# Fitting an Antibody Fv to a VapC-Family Toxin, Change by Change

The target is a type II toxin-antitoxin system VapC family toxin from Cyanophyceae; the sequence shown may be one domain of it.

Target: MNGSVYIETSIFGHLTARPTDNLIVAANIKITQDWWNEHSSSFTLYASEIVEDEAAKGDPIIAAQRLNLLQSLMLLELTEDAFELSQAFLTQSNLPLKASNDALHMALATVYNLDYLLTWNCKHMANAQIHGSSGIVMQIINLK

Starting binder, an antibody Fv with a heavy chain (HC) and a light chain (LC), each numbered sequentially: VH: QVQLVQSGGGVVQPGRSLKLSCLASGYDITSDPMNWVKQRPGRGLEWIGRIRPRTGSTHYNQDFKDRFTISRDKSKNTLYLQMNSLRPEDTAVYYCARRRANALDDWGQGTLVTVSS VL: DIQMTQSPSTLSASVGDRVTITCKASENIDDDLSWYQQKPGKAPKLLIYGANYLQTGVPSRFSGSGSGTDFTLTISSLQPDDFATYYCGQDNYRYGTFGQGTKVEVK

Predicted structure:
Amino acid sequence: MNGSVYIETSIFGHLTARPTDNLIVAANIKITQDWWNEHSSSFTLYASEIVEDEAAKGDPIIAAQRLNLLQSLMLLELTEDAFELSQAFLTQSNLPLKASNDALHMALATVYNLDYLLTWNCKHMANAQIHGSSGIVMQIINLK
Amino acid sequence: QVQLVQSGGGVVQPGRSLKLSCLASGYDITSDPMNWVKQRPGRGLEWIGRIRPRTGSTHYNQDFKDRFTISRDKSKNTLYLQMNSLRPEDTAVYYCARRRANALDDWGQGTLVTVSS
Amino acid sequence: DIQMTQSPSTLSASVGDRVTITCKASENIDDDLSWYQQKPGKAPKLLIYGANYLQTGVPSRFSGSGSGTDFTLTISSLQPDDFATYYCGQDNYRYGTFGQGTKVEVK
């Protein structure tokens, strides 16, 4: 096993996305599917109660597809330590209030000492130190 | 045909304990977050807490977390609320409810608890 | 804690009226707002989830709108069955909160 990976909600969005004529979106969907099919079995995969709640939102039919994929993953509990750490992240990083779930994802992966975070949400999660990233790139974030 | 059937209410003295039951039929109570909600007579709704489906982790309104405990028995498909150190302000109807898509989409009929000396 | 404030507390209306109830959250809750109807002696009933999705079996005269902090429940043409108390609710990953309720009563 190549370590532990926290799978953030946007990954399930891309895995269940419908085909599109937008070439950039189609490529991102393809990259996500290829990683999932070719590499995910090499890792221990985790999601969380926050991912479960986010995956349940929106149109019930579409949400059911995301929740079905989530069934194969172990879910991390939202602990008090993770919540407190997420609040520290929001304060230190000056993230907007609407980024509070993003802070929770990062805090959960950190508190449980996971090796990687896999996400398409690169603006808020992948690197708060990098200015002006306008592209959305799937990232495996080394948490060590 | 999802149903939540509640039982276990009654009249108790202050300082005593009571355990409420919520029996589910038509689905497995470990499939969705299950919640308890309090409503004092003539008052609004107040969330007590929930138990999460897969982890079994519990989350509580701060006002209740020291006195109330949510649990379940999968083999009986039953949700419980253990209420300790009851006070007169705990006099209320108590509802169990299923959470789906971040809303409480199925509710039990309610159980009256009266705390009086 | 996220506070939910409904307006008005009480509303007198006649059958056929358009009824509007508002709910304001003290913090951004995106679209994670639900609306419930409760009649005396009965459990609450979910009407709207995700701010604007109609629950199965709820008449189409009910609609929801809004996002962020300001939300609205609208009954396009009030029917006799619609005299009840209405609650908004939010649920974040730690706790839920409800508005104080809006009683819709016969004028």

Every structure, contact and binding effect described here was computed, not measured.

## Trial 1: HC Arg52Lys/LC Tyr93Gly

HC Arg52, in the second heavy-chain CDR loop (CDR-H2), packed against the target's Glu49 and formed salt bridges with Glu49, Glu52 and Asp53. LC Tyr93, in CDR-L3, packed on the target's Ile50, Asp53 and Asn101 and hydrogen-bonded to Lys57 and Asn101. This trial shortened the first side chain and removed the second.

The pair was inferior by the score, so the running best stayed as it was. HC Lys52 kept only the salt bridge with Asp53, and LC Gly93 made just a marginal contact there. The lost contacts probably explain the result, but the two changes cannot be separated.

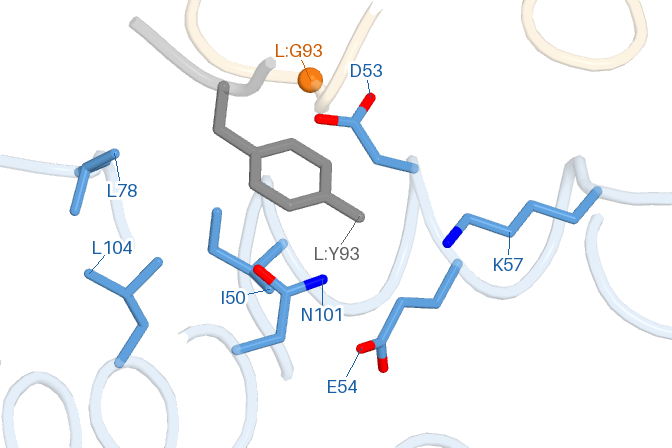
Close-up of LC Tyr93Gly, with the old side chain in gray, the new residue in orange and target residues, including Ile50, Asp53, Lys57 and Asn101, in blue. These views use one predicted model apiece and draw its polar contacts as dashes; the text follows the consensus of the predictions, so the two can differ.

## Trial 2: HC Pro53Arg/LC Tyr93Asn

HC Pro53, also in CDR-H2, lay at the edge of the target's Glu52. LC Tyr93 had the contacts described above, and here it became a smaller, polar asparagine.

By the score, this variant was level with the running best, which was kept. HC Arg53 gained a salt bridge with Glu52, while the neighboring HC Arg52 lost its own. LC Asn93 still packed on Ile50 and Asp53 and hydrogen-bonded to Asn101, but no longer reached Lys57. The new charge pairing may have offset the smaller side chain's losses.

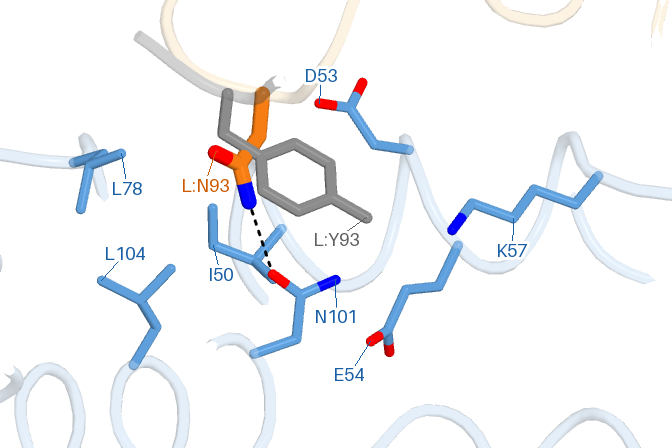
Close-up of LC Tyr93Asn, with the target's Ile50, Asp53, Lys57 and Asn101 among the residues drawn.

## Trial 3: LC Asn28Lys/LC Arg94Lys

LC Asn28, in CDR-L1, had only slight contact with the target's Leu97 and Lys98. LC Arg94, in CDR-L3, packed on the target's Phe83. Both became lysine.

The score barely distinguished this variant from the running best, and it was not carried forward. LC Lys28 had no lasting contact and LC Lys94 only grazed Phe83. LC Tyr93 lost its contacts with Asp53 and Asn101 but packed on Leu78, while LC Asp30 gained a salt bridge with Lys57. These gains may have balanced the losses.

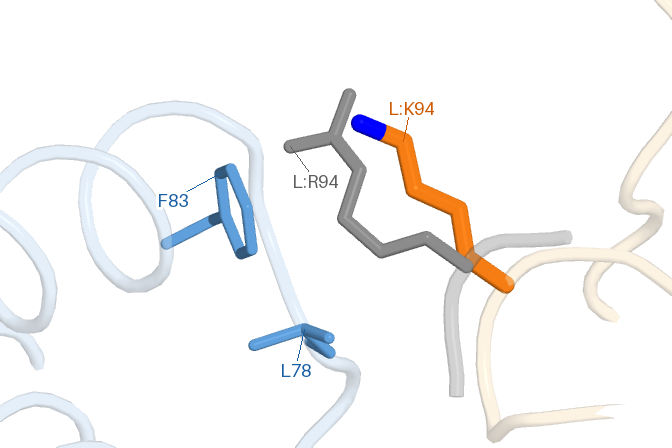
Close-up of LC Arg94Lys beside the target's Leu78 and Phe83.

## Trial 4: HC Arg54Ser/HC Asn102Asp

HC Arg54, in CDR-H2, hydrogen-bonded to the backbone of the target's Leu70 and Leu73 and packed on Gln71 and Leu75. HC Asn102, in CDR-H3, lightly touched the target's Asp53 and Lys57. The first change removed a long, charged side chain; the second added a negative charge.

The variant was far inferior by the score and was expected to reduce affinity greatly, so the running best stood. The model gave no dependable placement, leaving no new contacts to interpret. Serine is too short to replace arginine's reach, a plausible cause, though HC Asn102Asp may have contributed.

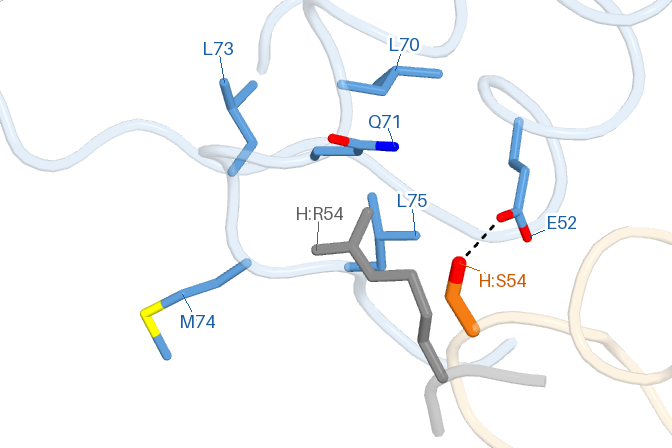
Close-up of HC Arg54Ser, with the target's Leu70, Gln71, Leu73 and Leu75 among the residues drawn.

## Trial 5: LC Tyr49Leu/LC Arg94Asp

LC Tyr49, a framework residue, made slight contact with the target's Gly58 and Pro60. LC Arg94 packed on Phe83. The changes replaced an aromatic ring with an aliphatic side chain, and a positive charge with a negative one.

This pair, too, was expected to reduce affinity by a wide margin, and the running best was retained. Again the binder could not be placed reliably, so its contacts say nothing. The charge reversal at LC 94 is one possible cause, since an aspartate offers Phe83 little to pack against, but the trial does not isolate it.

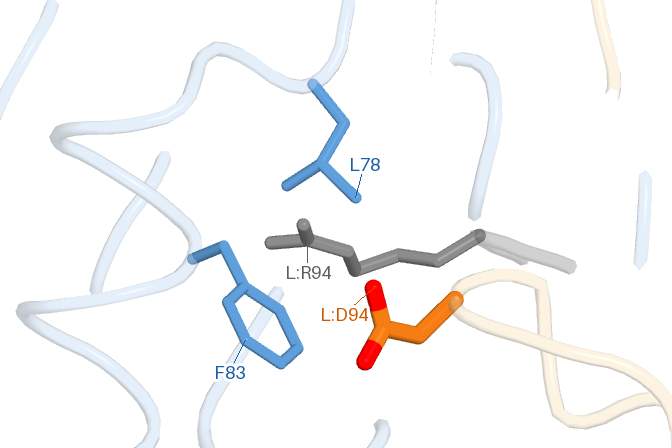
Close-up of LC Arg94Asp beside the target's Leu78 and Phe83.

## Trial 6: HC Arg52Glu/HC Arg54Asp

Here both CDR-H2 arginines became acidic. HC Arg52 had been paired with the target's Glu49, Glu52 and Asp53; HC Arg54 had reached the backbone of Leu70 and Leu73.

The result was much inferior by the score, and the running best did not change. No trustworthy arrangement emerged from the model. Placing negative charge near an acidic patch of the target would probably cause repulsion, although the separate effects of the two changes remain unknown.

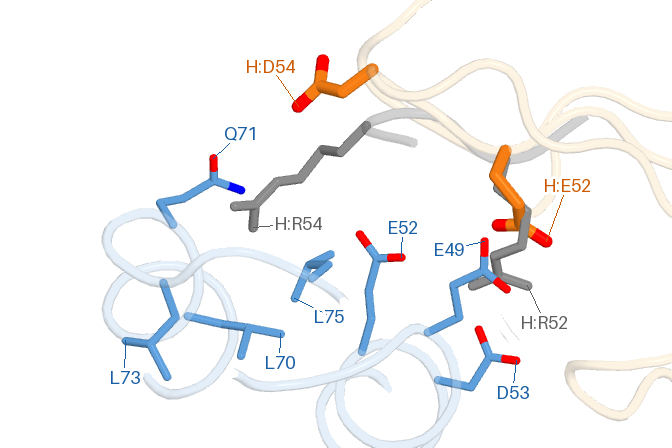
Close-up of HC Arg52Glu and HC Arg54Asp, the variant laid onto the earlier design's pose, with the target's Glu49, Glu52, Asp53, Leu70 and Leu73 among the residues drawn.

## Trial 7: LC Tyr53Gln

LC Tyr53, in CDR-L2, had no lasting contact with the target. This single change swapped its aromatic ring for a polar amide.

Predicted affinity was essentially unchanged, and the running best was kept. LC Gln53 had no lasting contact either, which probably explains why the swap mattered so little.

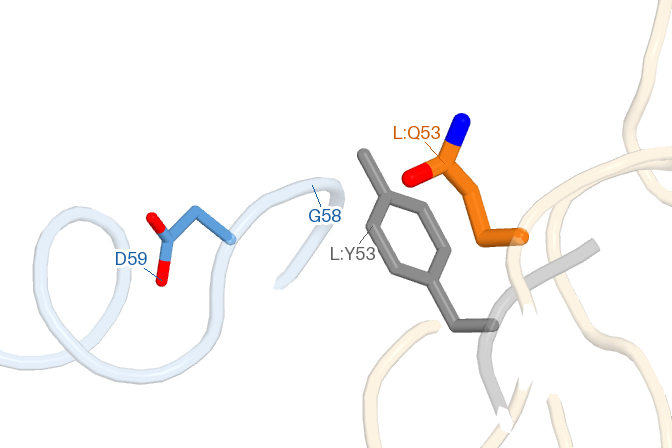
Close-up of LC Tyr53Gln, with the target's Gly58 and Asp59 drawn.

## Trial 8: HC Thr55Tyr

HC Thr55, in CDR-H2, hydrogen-bonded to the target's Glu49 and packed on Leu75 and Glu77. Tyrosine put a much larger aromatic side chain there.

This variant was superior by the score and became the running best. HC Tyr55 gave up the Glu49 hydrogen bond, formed one to the backbone of Leu75 and still packed on Glu77. Nearby, HC Arg52 lost salt bridges with Glu52 and Asp53, while HC Arg54 gained one with Glu52. The larger side chain's new hydrogen bond may have helped.

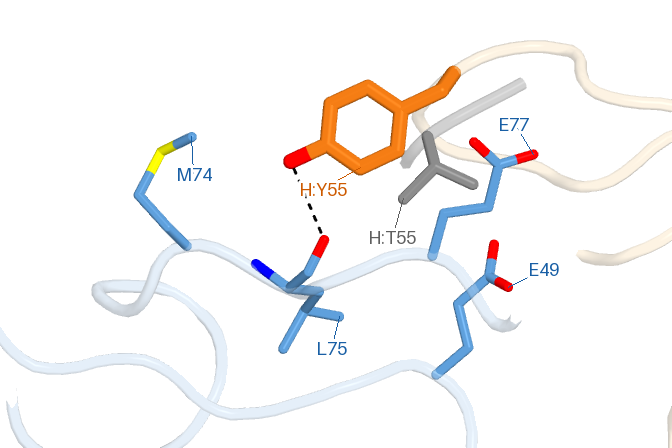
Close-up of HC Thr55Tyr, with the target's Glu49, Leu75 and Glu77 among the residues drawn.

## Trial 9: LC Tyr93His/LC Arg94Tyr

In the new running best, LC Tyr93 packed on the target's Glu49, Ile50 and Asp53, while LC Arg94 formed a salt bridge with Glu80 and packed on Phe83. The changes put a smaller, polar ring at 93 and an aromatic ring at 94.

Together they were expected to enhance affinity, and both were carried forward. LC His93 packed on Ile50 and Asp53 and hydrogen-bonded to Asp53. LC Tyr94 packed on Leu78, Thr79 and Phe83 and hydrogen-bonded to the backbone of Thr79 and Phe83. Broader aromatic packing may have outweighed the lost salt bridge, but the credit belongs to the pair.

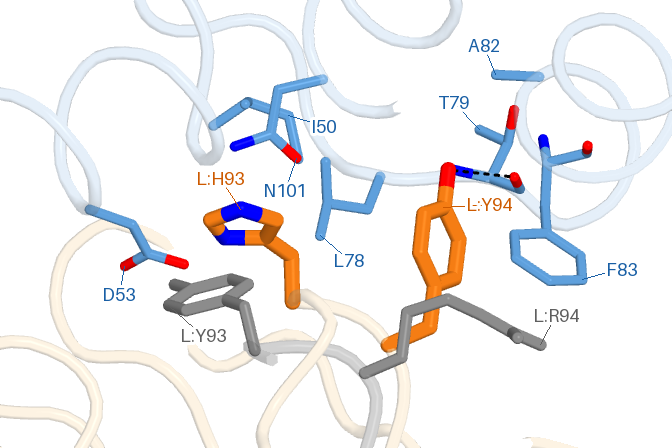
Close-up of LC Tyr93His and LC Arg94Tyr, with the target's Ile50, Asp53, Leu78, Thr79 and Phe83 among the residues drawn.

## Trial 10: HC Ser57Tyr/LC Asn28Val

HC Ser57, in CDR-H2, hydrogen-bonded to the target's Glu49. LC Asn28 now packed on Leu97 and hydrogen-bonded to its backbone. The replacements were a large aromatic residue and a nonpolar one.

The score showed no clear difference, so the running best remained in place. HC Tyr57 packed on Glu77 instead of bonding to Glu49, and LC Val28 kept only the packing on Leu97. New contacts elsewhere, including HC His59 with the backbone of Leu78, may have made up for the lost hydrogen bonds.

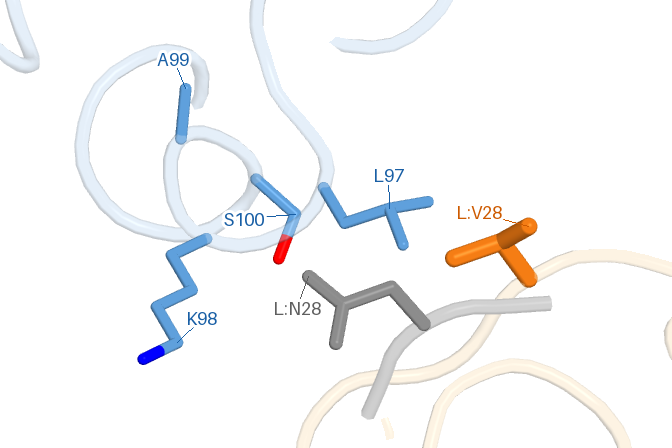
Close-up of LC Asn28Val, with the target's Leu97 and Lys98 among the residues drawn.

## Trial 11: HC Ser57Phe

HC Ser57 was changed again, this time alone. Phenylalanine brought an aromatic ring without a polar group, in place of the serine that hydrogen-bonded to Glu49.

Once more the variant was on a par with the running best, which was retained. HC Phe57 packed on Glu77 and Thr79, but HC Arg52 lost its packing on Glu49 and its salt bridge with Asp53. Extra packing probably came at the price of polar contacts.

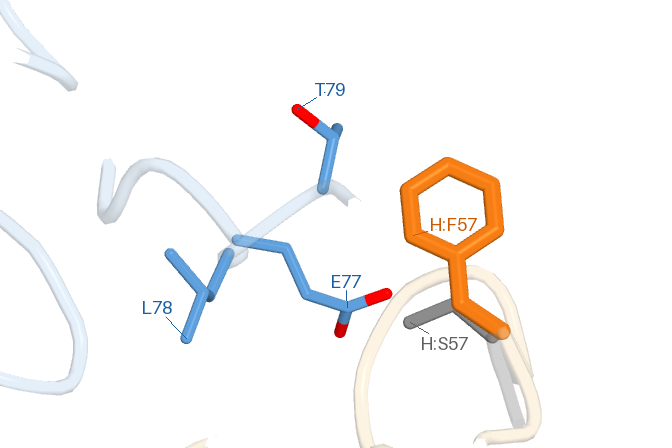
Close-up of HC Ser57Phe, the old binder laid onto the new pose, with the target's Glu77, Leu78 and Thr79 drawn.

## Trial 12: HC Ala101Leu/LC His93Tyr

HC Ala101, in CDR-H3, packed on the target's Lys57. LC His93 packed on Ile50 and Asp53 and hydrogen-bonded to Asp53. One change enlarged a small side chain; the other restored the starting tyrosine.

The pair was inferior by the score and was not kept. The binder shifted on the target: HC Leu101 only brushed Ala56, while LC Tyr93 moved to Glu49, Ile50 and Leu78. HC Ser57 also lost its hydrogen bond to Glu49. The bulkier leucine may have disturbed the fit, but either change could be responsible.

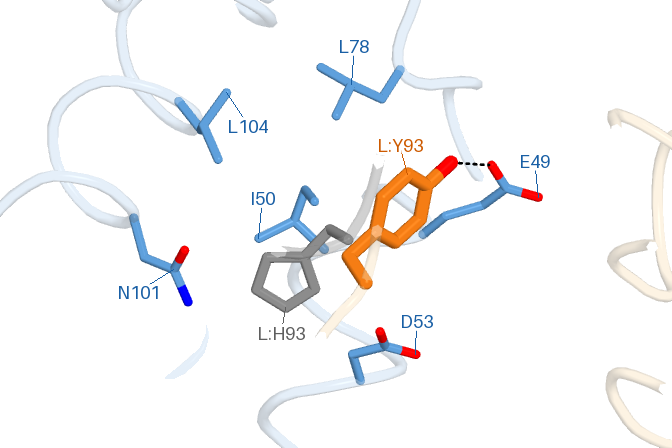
Close-up of LC His93Tyr, with the target's Glu49, Ile50, Asp53 and Leu78 among the residues drawn.

## Trial 13: HC Arg99Lys/LC Tyr95Gly

HC Arg99, in CDR-H3, formed a salt bridge with the target's Asp53. LC Tyr95, in CDR-L3, lightly touched Phe83. The first change kept the positive charge; the second removed a side chain.

This variant was expected to reduce affinity, leaving the running best unchanged. Neither new residue held a lasting contact, and the binder shifted. HC Arg54 lost its hydrogen bond to the backbone of Leu73. Losing the Asp53 salt bridge probably hurt, though the glycine may also have played a part.

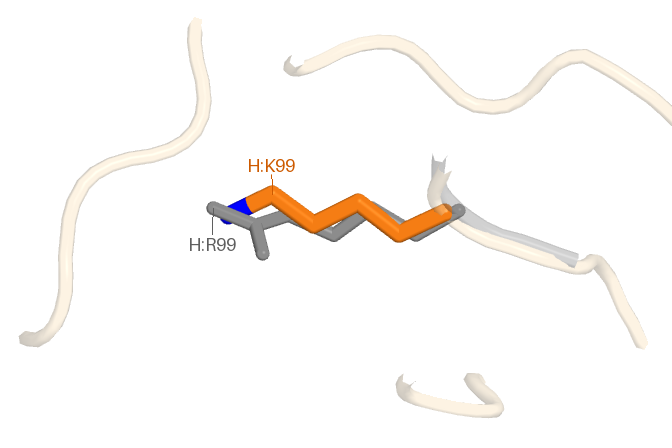
Close-up of HC Arg99Lys, the old binder laid onto the new pose, with no target residue close enough to be drawn.

## Trial 14: HC Asn102Arg/LC Asn28Tyr

HC Asn102 had slight contact with the target's Asp53 and Lys57, and LC Asn28 packed on Leu97 and hydrogen-bonded to its backbone. Both gave way to larger side chains, one positively charged and one aromatic.

The outcome was roughly even with the running best, which stayed in place. HC Arg102 packed on Asp53 but brought its positive charge close to that of Lys57; attraction and repulsion may have largely canceled. LC Tyr28 packed on Leu97 and Lys98.

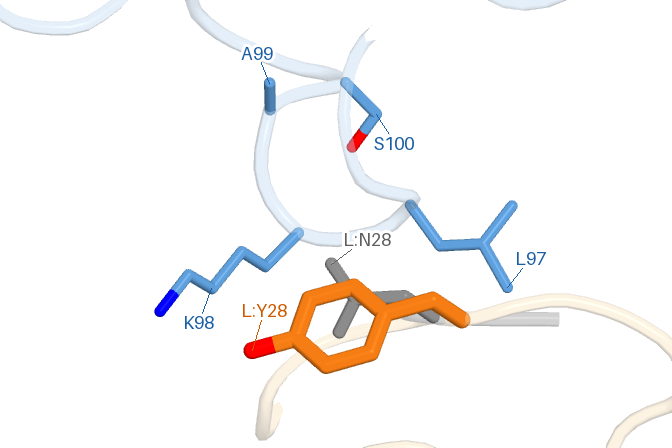
Close-up of LC Asn28Tyr, with the target's Leu97 and Lys98 among the residues drawn.

## Trial 15: HC Tyr55Thr/HC Ser57Asn

HC Tyr55 hydrogen-bonded to the backbone of the target's Leu75 and packed on Leu75 and Glu77; HC Ser57 hydrogen-bonded to Glu49. The first change restored the starting threonine, and the second introduced a slightly longer polar side chain.

The pair was superior by the score and became the running best. Both HC Thr55 and HC Asn57 hydrogen-bonded to Glu49 and packed on Glu49 and Glu77. Two compact polar side chains meeting the same acidic residues may suit this spot, but the gain cannot be divided between them.

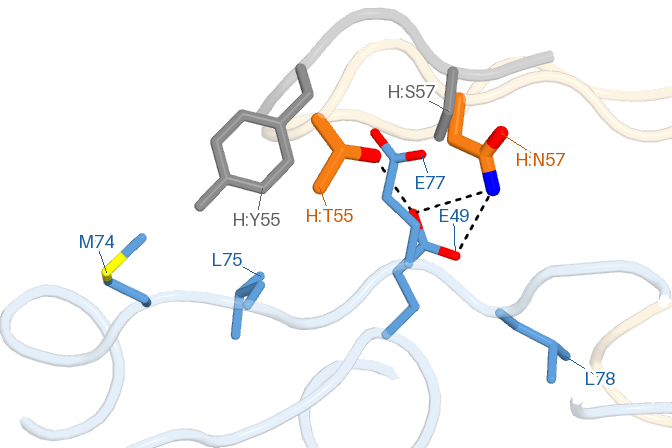
Close-up of HC Tyr55Thr and HC Ser57Asn, with the target's Glu49, Leu75 and Glu77 among the residues drawn.

## Trial 16: HC Asn57Gly/HC Thr58Ala

HC Asn57 hydrogen-bonded to the target's Glu49 and packed on Glu49 and Glu77. Its neighbor, HC Thr58, had no lasting target contact. Both changes trimmed the loop's side chains.

The variant was far inferior by the score, and the running best was kept. HC Gly57 only skimmed Glu77, and HC Ala58 touched nothing lastingly. Loss of asparagine's polar side chain is the likelier cause, although the effect of HC Thr58Ala was not tested separately.

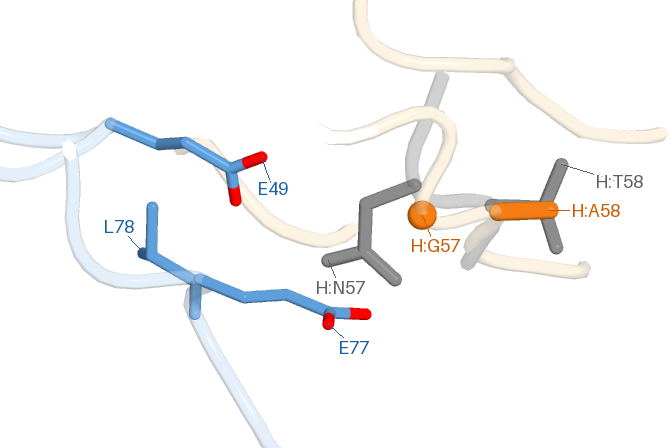
Close-up of HC Asn57Gly and HC Thr58Ala, with the target's Glu49, Glu77 and Leu78 drawn.

## The overall best design

The best design was the one from Trial 15, much superior to the start by the score. It differed from the start by HC Ser57Asn, LC Tyr93His and LC Arg94Tyr; HC 55 was threonine again.

Best design: VH: QVQLVQSGGGVVQPGRSLKLSCLASGYDITSDPMNWVKQRPGRGLEWIGRIRPRTGNTHYNQDFKDRFTISRDKSKNTLYLQMNSLRPEDTAVYYCARRRANALDDWGQGTLVTVSS VL: DIQMTQSPSTLSASVGDRVTITCKASENIDDDLSWYQQKPGKAPKLLIYGANYLQTGVPSRFSGSGSGTDFTLTISSLQPDDFATYYCGQDNHYYGTFGQGTKVEVK

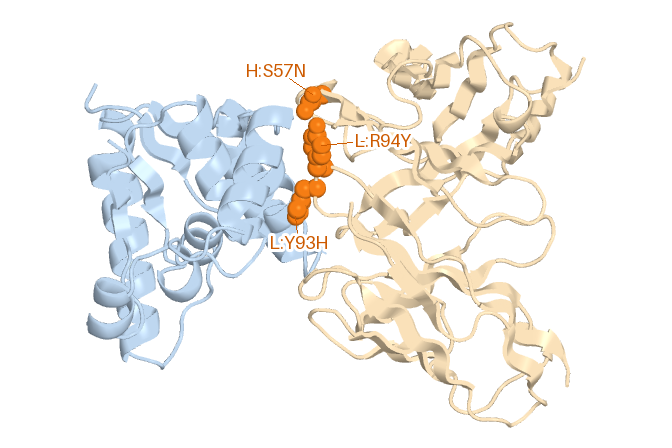
The whole final complex, with the target in pale blue, the binder in pale orange and the side chains that differ from the start as orange spheres.

## What this target wants from a binder

The predictions favor positive charge facing the target's acidic Glu49 and Asp53. HC Arg52 and HC Arg99 supplied it, and even lysine came with losses at both positions, though always alongside another change. HC Arg54 favored a long side chain able to reach the backbone of Leu70 and Leu73; serine and aspartate there accompanied large predicted losses, again in pairs.

At HC 57, a compact polar side chain that meets Glu49 and Glu77 looks best. Asparagine appeared in the best design, aromatic residues gave no clear gain, and glycine came with a large loss. HC 55 depends on its surroundings: tyrosine helped on its own, yet threonine returned in the better pair with HC Asn57.

On the light chain, the predictions favor a histidine at 93, near Ile50 and Asp53, with a tyrosine at 94, packed by Leu78 and Phe83. That support is for the pair. Glycine at 93 and aspartate at 94 are best avoided, with the same caution about paired changes. LC 28 and LC 53 look tolerant and offer little leverage.

HC His59, LC Asp32 and LC Asn92 also touch the target in the final model, but they were never varied, so their importance remains open.